Mutating a minibinder against a HEAT repeat protein

The surface covered by this minibinder was a stretch of helices on a HEAT repeat domain-containing protein from Eubacteriales. It offered an exposed aromatic patch, bordered by charged side chains, and a more polar region rich in asparagine. The binder, 70 residues long, lay against it with its second and third helices. All the structures and binding outcomes described here came from computation, and none was measured in an experiment.

The target sequence was: MGVSLKKIEKWEQKRKEKKLLSVLLNNGNDEIRIHAIRALASFDSLDVINSLVNLLRDRNPEIRLAAVETLGKIGSGKAVEFVKFMVEKESDEKVKEAAKNALAAIKEKAKQEESA

The starting binder was: MSNEELTKKFRKKIKKLAKIKTQDDLFDAFMKIMKAAKEEGAPQSIKFENAKAYMKRNAELIEIKKKEEQ

Predicted structure:
């Protein structure tokens, strides 16, 4: 049996960061990888940020889309310059629009944390 | 210092990212370059070059780690 969506949901609930990251790196099924990418939205370690930033270079625009959307949901300032790069350089219009939205979300979260 | 002089200075620093062996050290070096570029008024193109070099080296380090785990 391979990795199922129920396993991804369970690993998210139990905060199994390393298992979710392994799916991104090692699973050959992009649908499963996308679900693992989205499950990482509640994680903010440098390992998670670096893995998602690496996926901004993926040849599949659906993977790039999921990665940039997830970076926006995480909202870490560590990602801001990489998302700015995507806004400038991304050729896929859907991914570029998602990058603009993610950048706005990161900046908004940074303002809230400053006020706290 | 002129934009040409700042660009040459920062490109030299950015080039060193390619030799860094860990993701933690890579991020620290990246952030030092970004902070210095902001403080010294380096052009936006330098910030993009820094990010691009980071992304390239990060991908290499991820691949090295993946191979070591095989």
């Amino acid at each position: 049996m391979g990795v199922s969506l129920k396993k991804i949901e369970k690993w998210e609930q139990k905060r199994k960061e390393k298992k979710l990251l392994s799916v991104l790196l090692n699973n050959g099924n992009d649908e499963i990888r996308i679900h693992a990418i989205r499950a990482l939205a509640s994680f903010d370690s440098l390992d998670v940020i670096n893995s998602l930033v690496n996926l901004l270079r993926d040849r599949n625009p659906e993977i790039r889309l999921a990665a940039v959307e997830t970076l926006g949901k995480i909202g870490s300032g560590k990602a801001v310059e990489f998302v700015k790069f995507m806004v400038e350089k991304e050729s896929d219009e859907k991914v570029k629009e998602a990058a603009k939205n993610a950048l706005a979300a990161i900046k908004e979260k940074a303002k809230q944390e400053e006020s706290a | 210092m002129s934009n040409e002089e700042l660009t040459k200075k920062f490109r030299k620093k950015i080039k060193k990212l390619a030799k860094i062996k860990t993701q933690d050290d890579l991020f620290d070096a990246f952030m030092k370059i970004m902070k210095a570029a902001k403080e010294e008024g380096a052009p936006q193109s330098i910030k993009f070059e820094n990010a691009k070099a980071y992304m390239k080296r990060n991908a290499e380090l991820i691949e090295i780690k993946k191979k070591e785990e095989q």

In the starting model, the aromatic patch consisted of target F82 and F85. Binder F30, A51, Y54 and M55 gathered around F82, while binder F48, K52 and M55 rested on F85. On helix 2, binder F27 lay against target L46 and K78, and binder M34 met target E81. In the polar region, binder Y54 and N58 made hydrogen bonds to target N50, binder I62 touched target N54, and binder K66 reached the backbone of target L25. Each variant carried one mutation and was compared with the parent sequence, meaning the best design up to that point.

The F27W variant was predicted to bind far worse than the parent sequence. The phenylalanine on helix 2 had sat against target L46 and K78, but with tryptophan the binder could no longer be placed with confidence. Both side chains are aromatic, so the larger double ring may simply have been too much for the space.

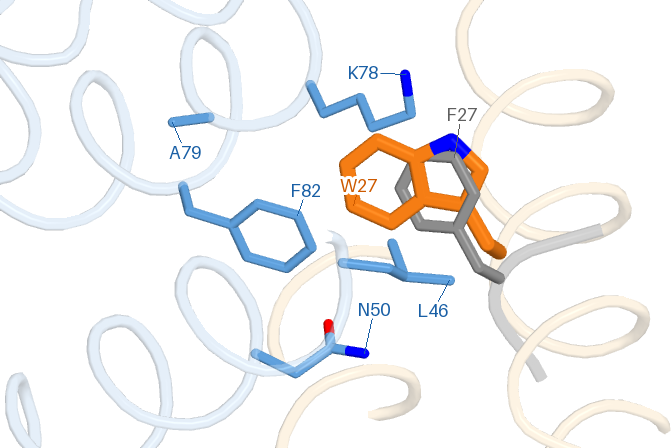
The F27W mutation, with the old side chain in gray, the new one in orange, and target L46, N50, K78, A79 and F82 in blue. The close-ups each come from a single predicted structure, whose polar contacts are dashed; only those that persist from model to model count as bonds in the text.

Q23R came out far behind in the prediction. This glutamine, also on helix 2, had only grazed target L46, D47 and N50. An arginine might seem a natural partner for the acidic D47, yet the variant had no reliable binding pose, leaving no new contacts to explain the loss.

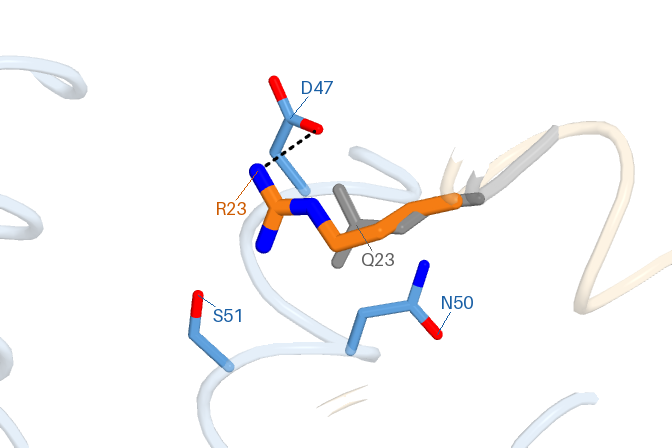
Q23R on the binder, near target D47, N50 and S51.

With Q23Y, the design underperformed badly in silico. Tyrosine put a rigid, uncharged ring where glutamine had brushed the same target residues, and the position of the binder again became uncertain. Arginine and tyrosine are both larger than glutamine, which suggested limited room at this site.

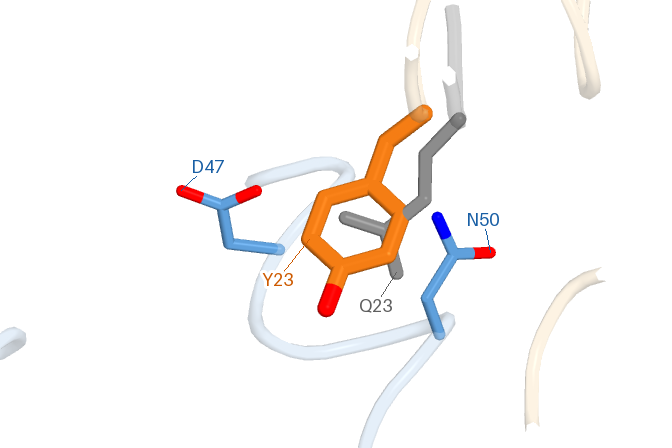
Q23Y shown beside target D47 and N50.

The K19G variant was expected to be a much weaker binder. Position 19 belongs to helix 1, and neither lysine nor glycine kept a stable contact with the target, so the interface offered no explanation. Glycine makes a backbone more flexible and tends to destabilize helices, so the cost may have arisen within the binder's own fold.

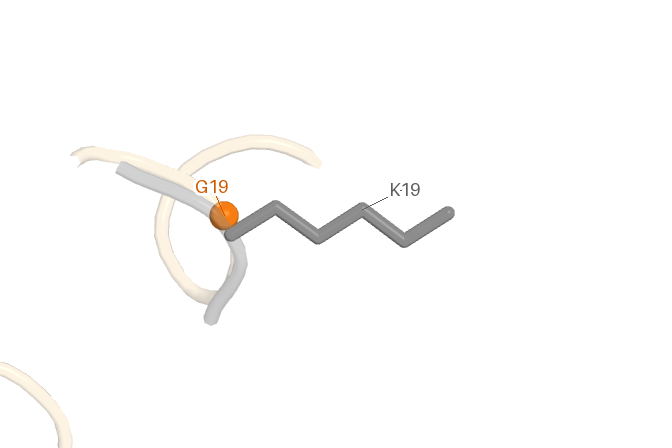
K19G on the binder, with no target residue near enough to be drawn.

F27L was predicted to bind worse than the parent sequence. Leucine still lay against target L46 and K78, as phenylalanine had. Elsewhere, binder Q23 settled onto target N50, while binder F48 lost contact with target K84. A smaller hydrophobic side chain could evidently reach the same partners, but it probably covered them less well than a flat ring.

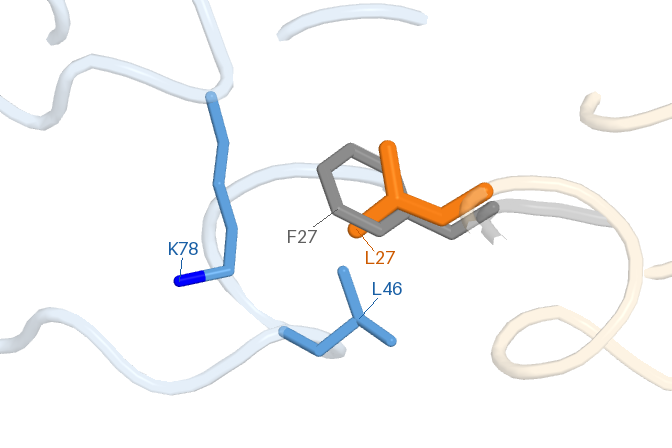
F27L alongside target L46 and K78.

The K52M mutation left the design far behind in the prediction. The lysine, on helix 3, had rested on target F85, whereas the methionine variant gave no trustworthy arrangement of the complex. Methionine is usually a comfortable neighbor for an aromatic ring, so that contact alone did not explain the result.

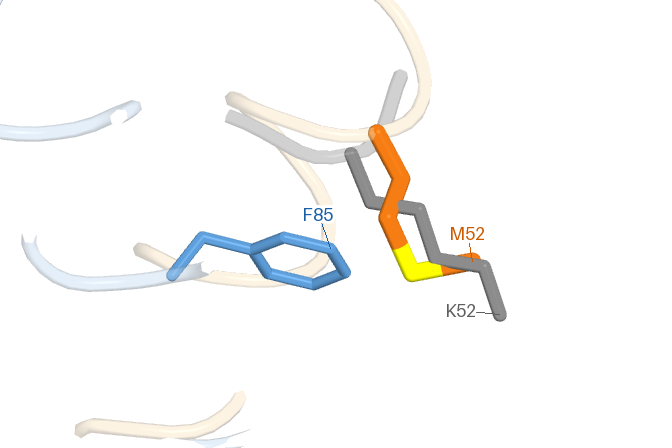
K52M next to target F85.

M34Y underperformed in silico by a wide margin. Methionine had extended from helix 2 to lie along target E81, and after the mutation the model could not settle on a placement for the binder. A flexible chain can bend to fit the surface opposite it, and the broad, stiff tyrosine ring may have been unable to do so.

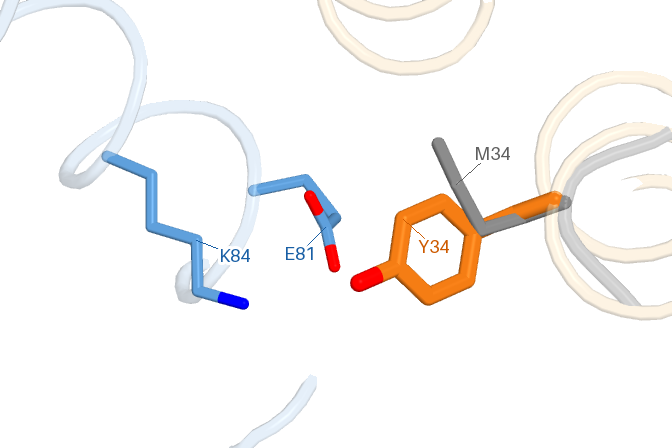
The M34Y variant overlaid on the parent's pose, with target E81 and K84.

The D24I variant was expected to be a weaker binder. Aspartate at this helix 2 position had made only glancing contact with target L46, and isoleucine did no more. A plausible reading was that the mutation gave up a well-hydrated charge and left a greasy side chain largely exposed, with no real packing in return.

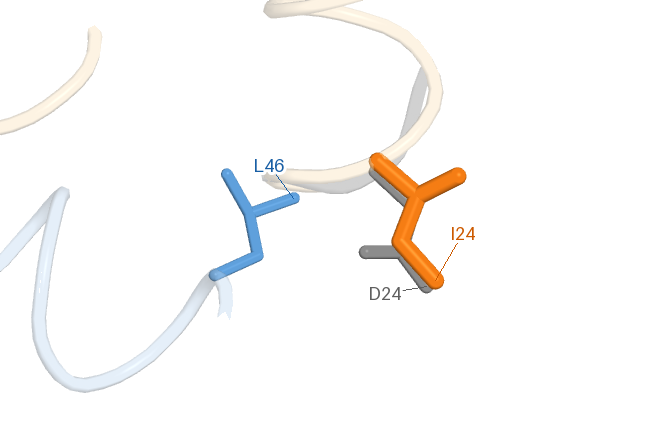
D24I in the vicinity of target L46.

F27I came out behind the parent sequence in the prediction. Isoleucine kept the contact with target L46 but lost the one with K78. Binder Q23 gained packing against target N50 and binder K65 formed a salt bridge with target D47, while binder F48 parted from target K84. Since tryptophan, leucine and isoleucine had all fallen short, position 27 appeared to favor the particular size and shape of phenylalanine.

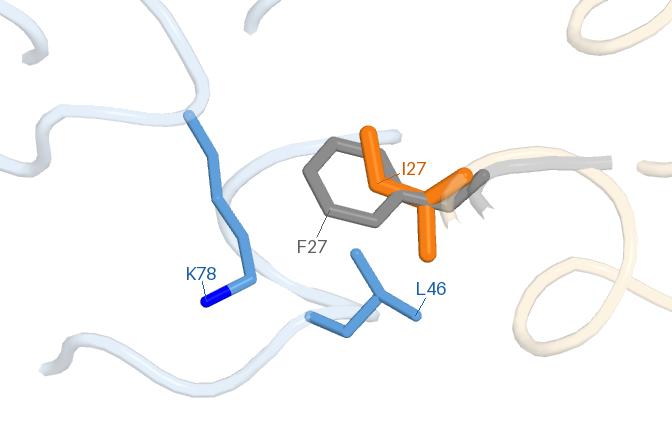
F27I with target L46 and K78.

The K52E variant outperformed the starting design in silico and became the parent sequence. Glutamate lay against target F85 just as lysine had, and no new contact accounted for the gain. Both residues have a short or long hydrocarbon stem that can rest on a ring, followed by a charged tip. A negative tip may have been better suited to the surroundings, which included target R57 and K84 and the binder's own K56. The earlier methionine result suggested that merely removing the positive charge was not enough.

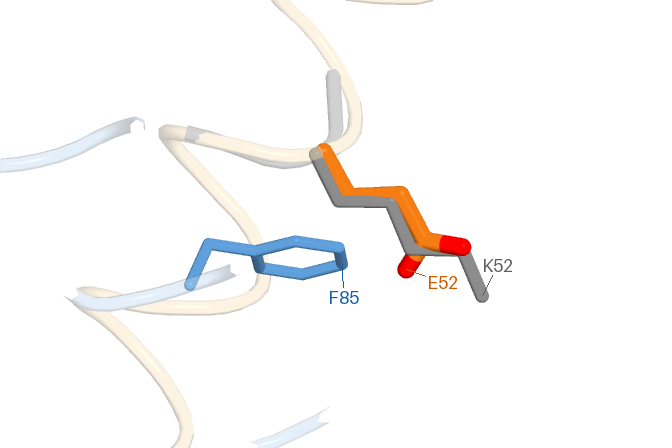
K52E beside target F85.

Q23R, now added on top of K52E, was predicted to bind far worse. This time the contacts could be read: where glutamine had skimmed the surface, arginine pressed against target D47 and formed a salt bridge with it, and binder M55 also reached target V53. These gains did not explain the decline. An exposed salt bridge often yields little once water is displaced and a long side chain is immobilized, and the extra bulk may have carried its own cost.

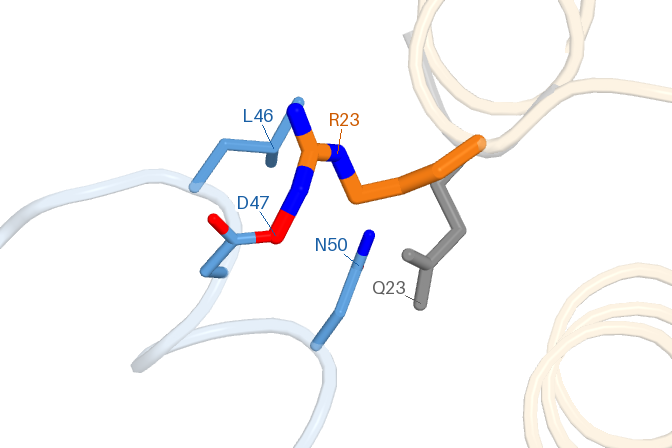
Q23R among target L46, D47 and N50.

With E52G, the design fell far behind in the prediction. Removing the glutamate side chain reduced the packing on target F85 to a faint touch, and a new contact between binder M55 and target V53 did not make up for it. Glycine probably both uncovered part of the aromatic patch and loosened helix 3, which carried much of the interface.

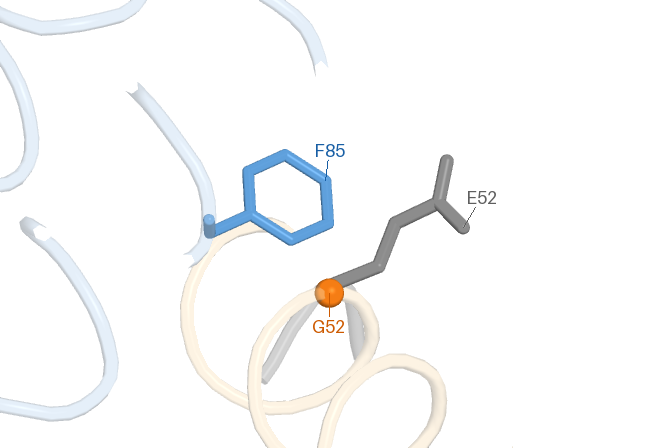
E52G opposite target F85.

The Y54M variant was expected to be a far weaker binder than the parent sequence. Tyrosine had done two jobs from helix 3, packing against target F82 and hydrogen bonding to target N50. Methionine preserved the F82 contact but lost the hydrogen bond, while binder M55 again picked up target V53. Tyrosine, a ring with a polar tip, seemed well matched to this boundary between the target's aromatic and polar regions, although the variant could not separate the value of the ring from that of the hydroxyl.

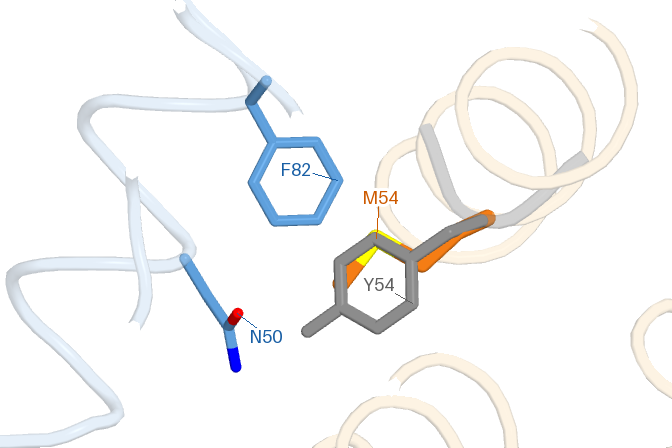
Y54M with target N50 and F82.

N58Y underperformed heavily in silico. The asparagine, a turn further along helix 3, had nestled against target N50 and made a hydrogen bond to its backbone. With tyrosine, no dependable pose emerged. A short side chain that bonds to the target's backbone implies a close approach, which likely left little space for a large ring.

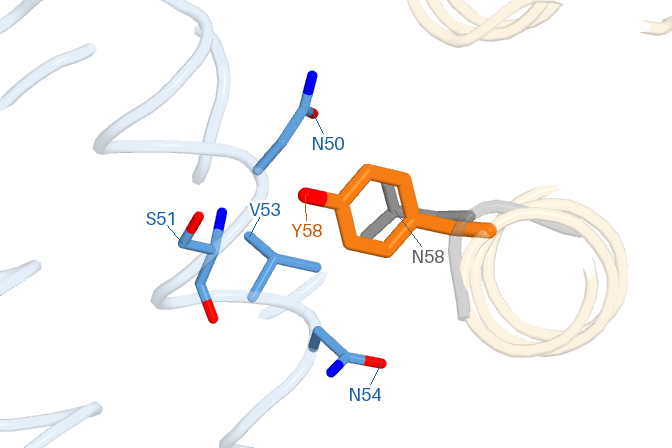
N58Y near target N50, S51, V53 and N54.

The K56I variant was predicted to bind better, and the parent sequence now carried K52E/K56I. Lysine at this helix 3 position had only brushed target R57, and the same was true of isoleucine. The new contacts lay elsewhere, with binder M55 packing against target V53 and binder K66 against target L25. Removing a positive charge near the target's arginine may have eased repulsion and let the helix sit more snugly. The V53 contact was unlikely to be the whole reason, since it had also appeared in variants that lost ground.

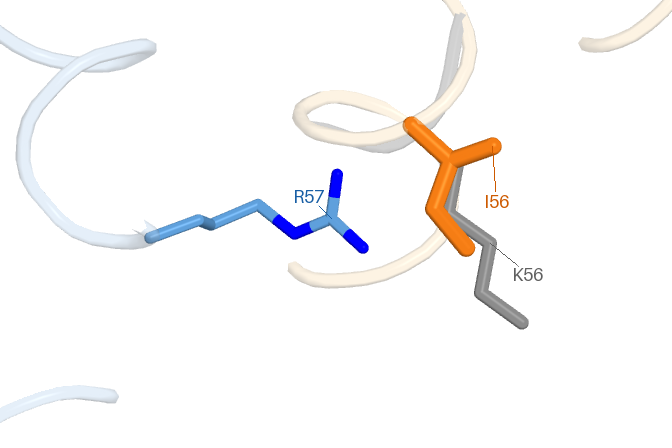
K56I next to target R57.

K47S came out far behind this parent sequence in the prediction. The lysine on helix 3 had no lasting contact with the target, yet the serine variant could not be positioned reliably. The contacts gave no reason for this. Serine is a poorer helix former than lysine, so an effect on the binder's own structure was one possibility.

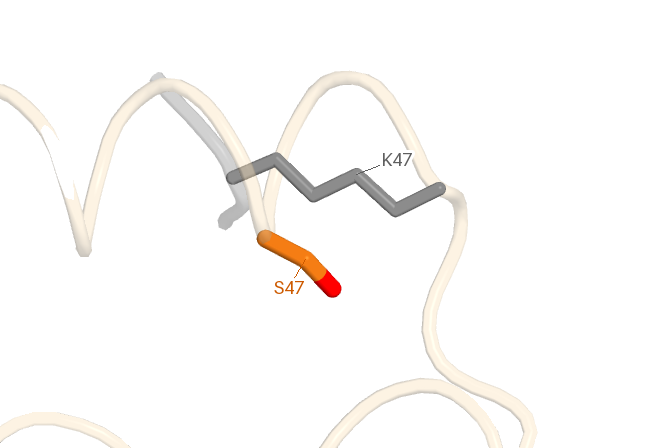
The K47S variant overlaid on the parent's pose, with no target residue close enough to be drawn.

The A59G mutation was expected to make a much weaker binder. Alanine had lightly touched target N54 and R57, and with glycine the binding arrangement became uncertain. Only a methyl group was removed, but alanine strongly favors a helix and glycine does not. The change may have unsettled the stretch of helix 3 that presented binder M55, N58 and I62.

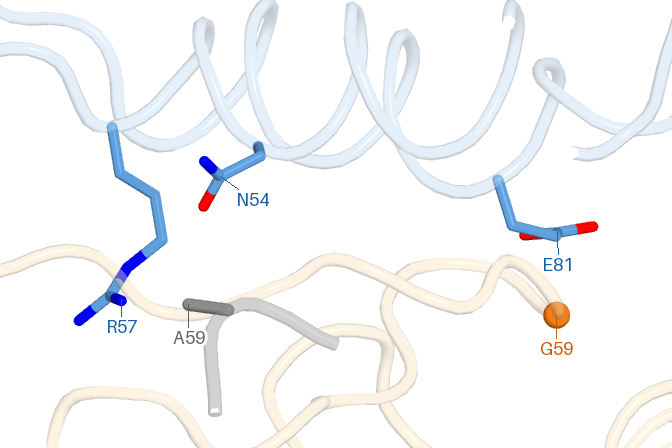
The A59G variant laid onto the parent's pose, with target N54, R57 and E81.

Q23F was predicted to bind far worse. In this parent sequence the glutamine lay against target N50, whereas the phenylalanine variant had no convincing placement on the target. The result fitted the pattern from arginine and tyrosine: larger side chains appeared unwelcome here, whether charged, polar or hydrophobic.

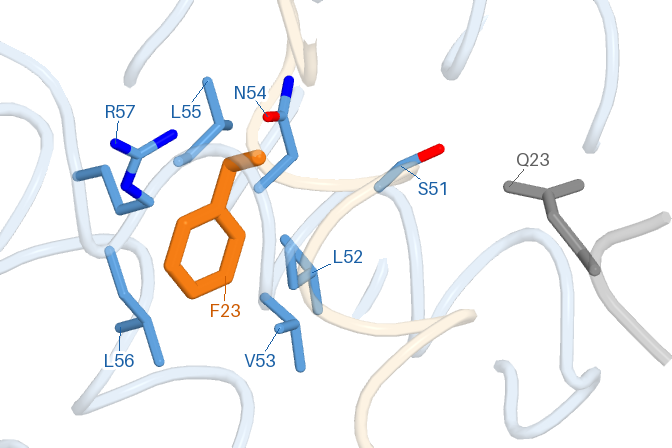
The Q23F variant laid onto the parent's pose, with target residues S51 through R57.

The best design overall was K52E/K56I. It came out far ahead of the starting binder in the prediction, and its interface was modelled with confidence. Both mutations replaced lysines on helix 3, about a turn apart, and each had brought an improvement when it was introduced.

The final sequence was: MSNEELTKKFRKKIKKLAKIKTQDDLFDAFMKIMKAAKEEGAPQSIKFENAEAYMIRNAELIEIKKKEEQ

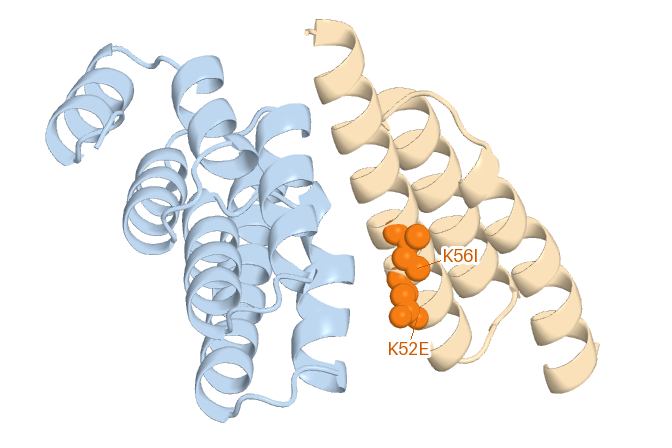
The whole final complex, with the target in pale blue, the binder in pale orange, and the side chains that differ from the start as orange spheres.

For this target, the predictions favored a binder that covered the aromatic patch with closely fitted hydrophobic side chains. Binder F30, A51, Y54 and M55 surrounded target F82, while binder F48, A51 and M55 covered target F85. Helix 2 did best with phenylalanine at 27, against target L46 and K78, and a flexible methionine at 34, against target E81. Around target N50, the preference was for polar groups of the appropriate reach: glutamine at binder position 23, tyrosine at 54 and a compact asparagine at 58. Binder I62 and K66 extended the interface to target N54 and L25. Those two positions, like 30, 48, 51 and 55, were never mutated, so their roles rested on modelled contacts alone.

Along the edge of helix 3, the predictions favored glutamate at 52 beside target F85 and isoleucine at 56 near target R57, in place of positive charges. They argued against bulkier residues at 23, 27, 34 and 58, aliphatic substitutes for the rings at 27 and 54, and added hydrophobicity at 24 or 52. They also favored keeping glycine out of the helices and leaving binder K19 and K47 in place, even though neither had a steady hold on the target.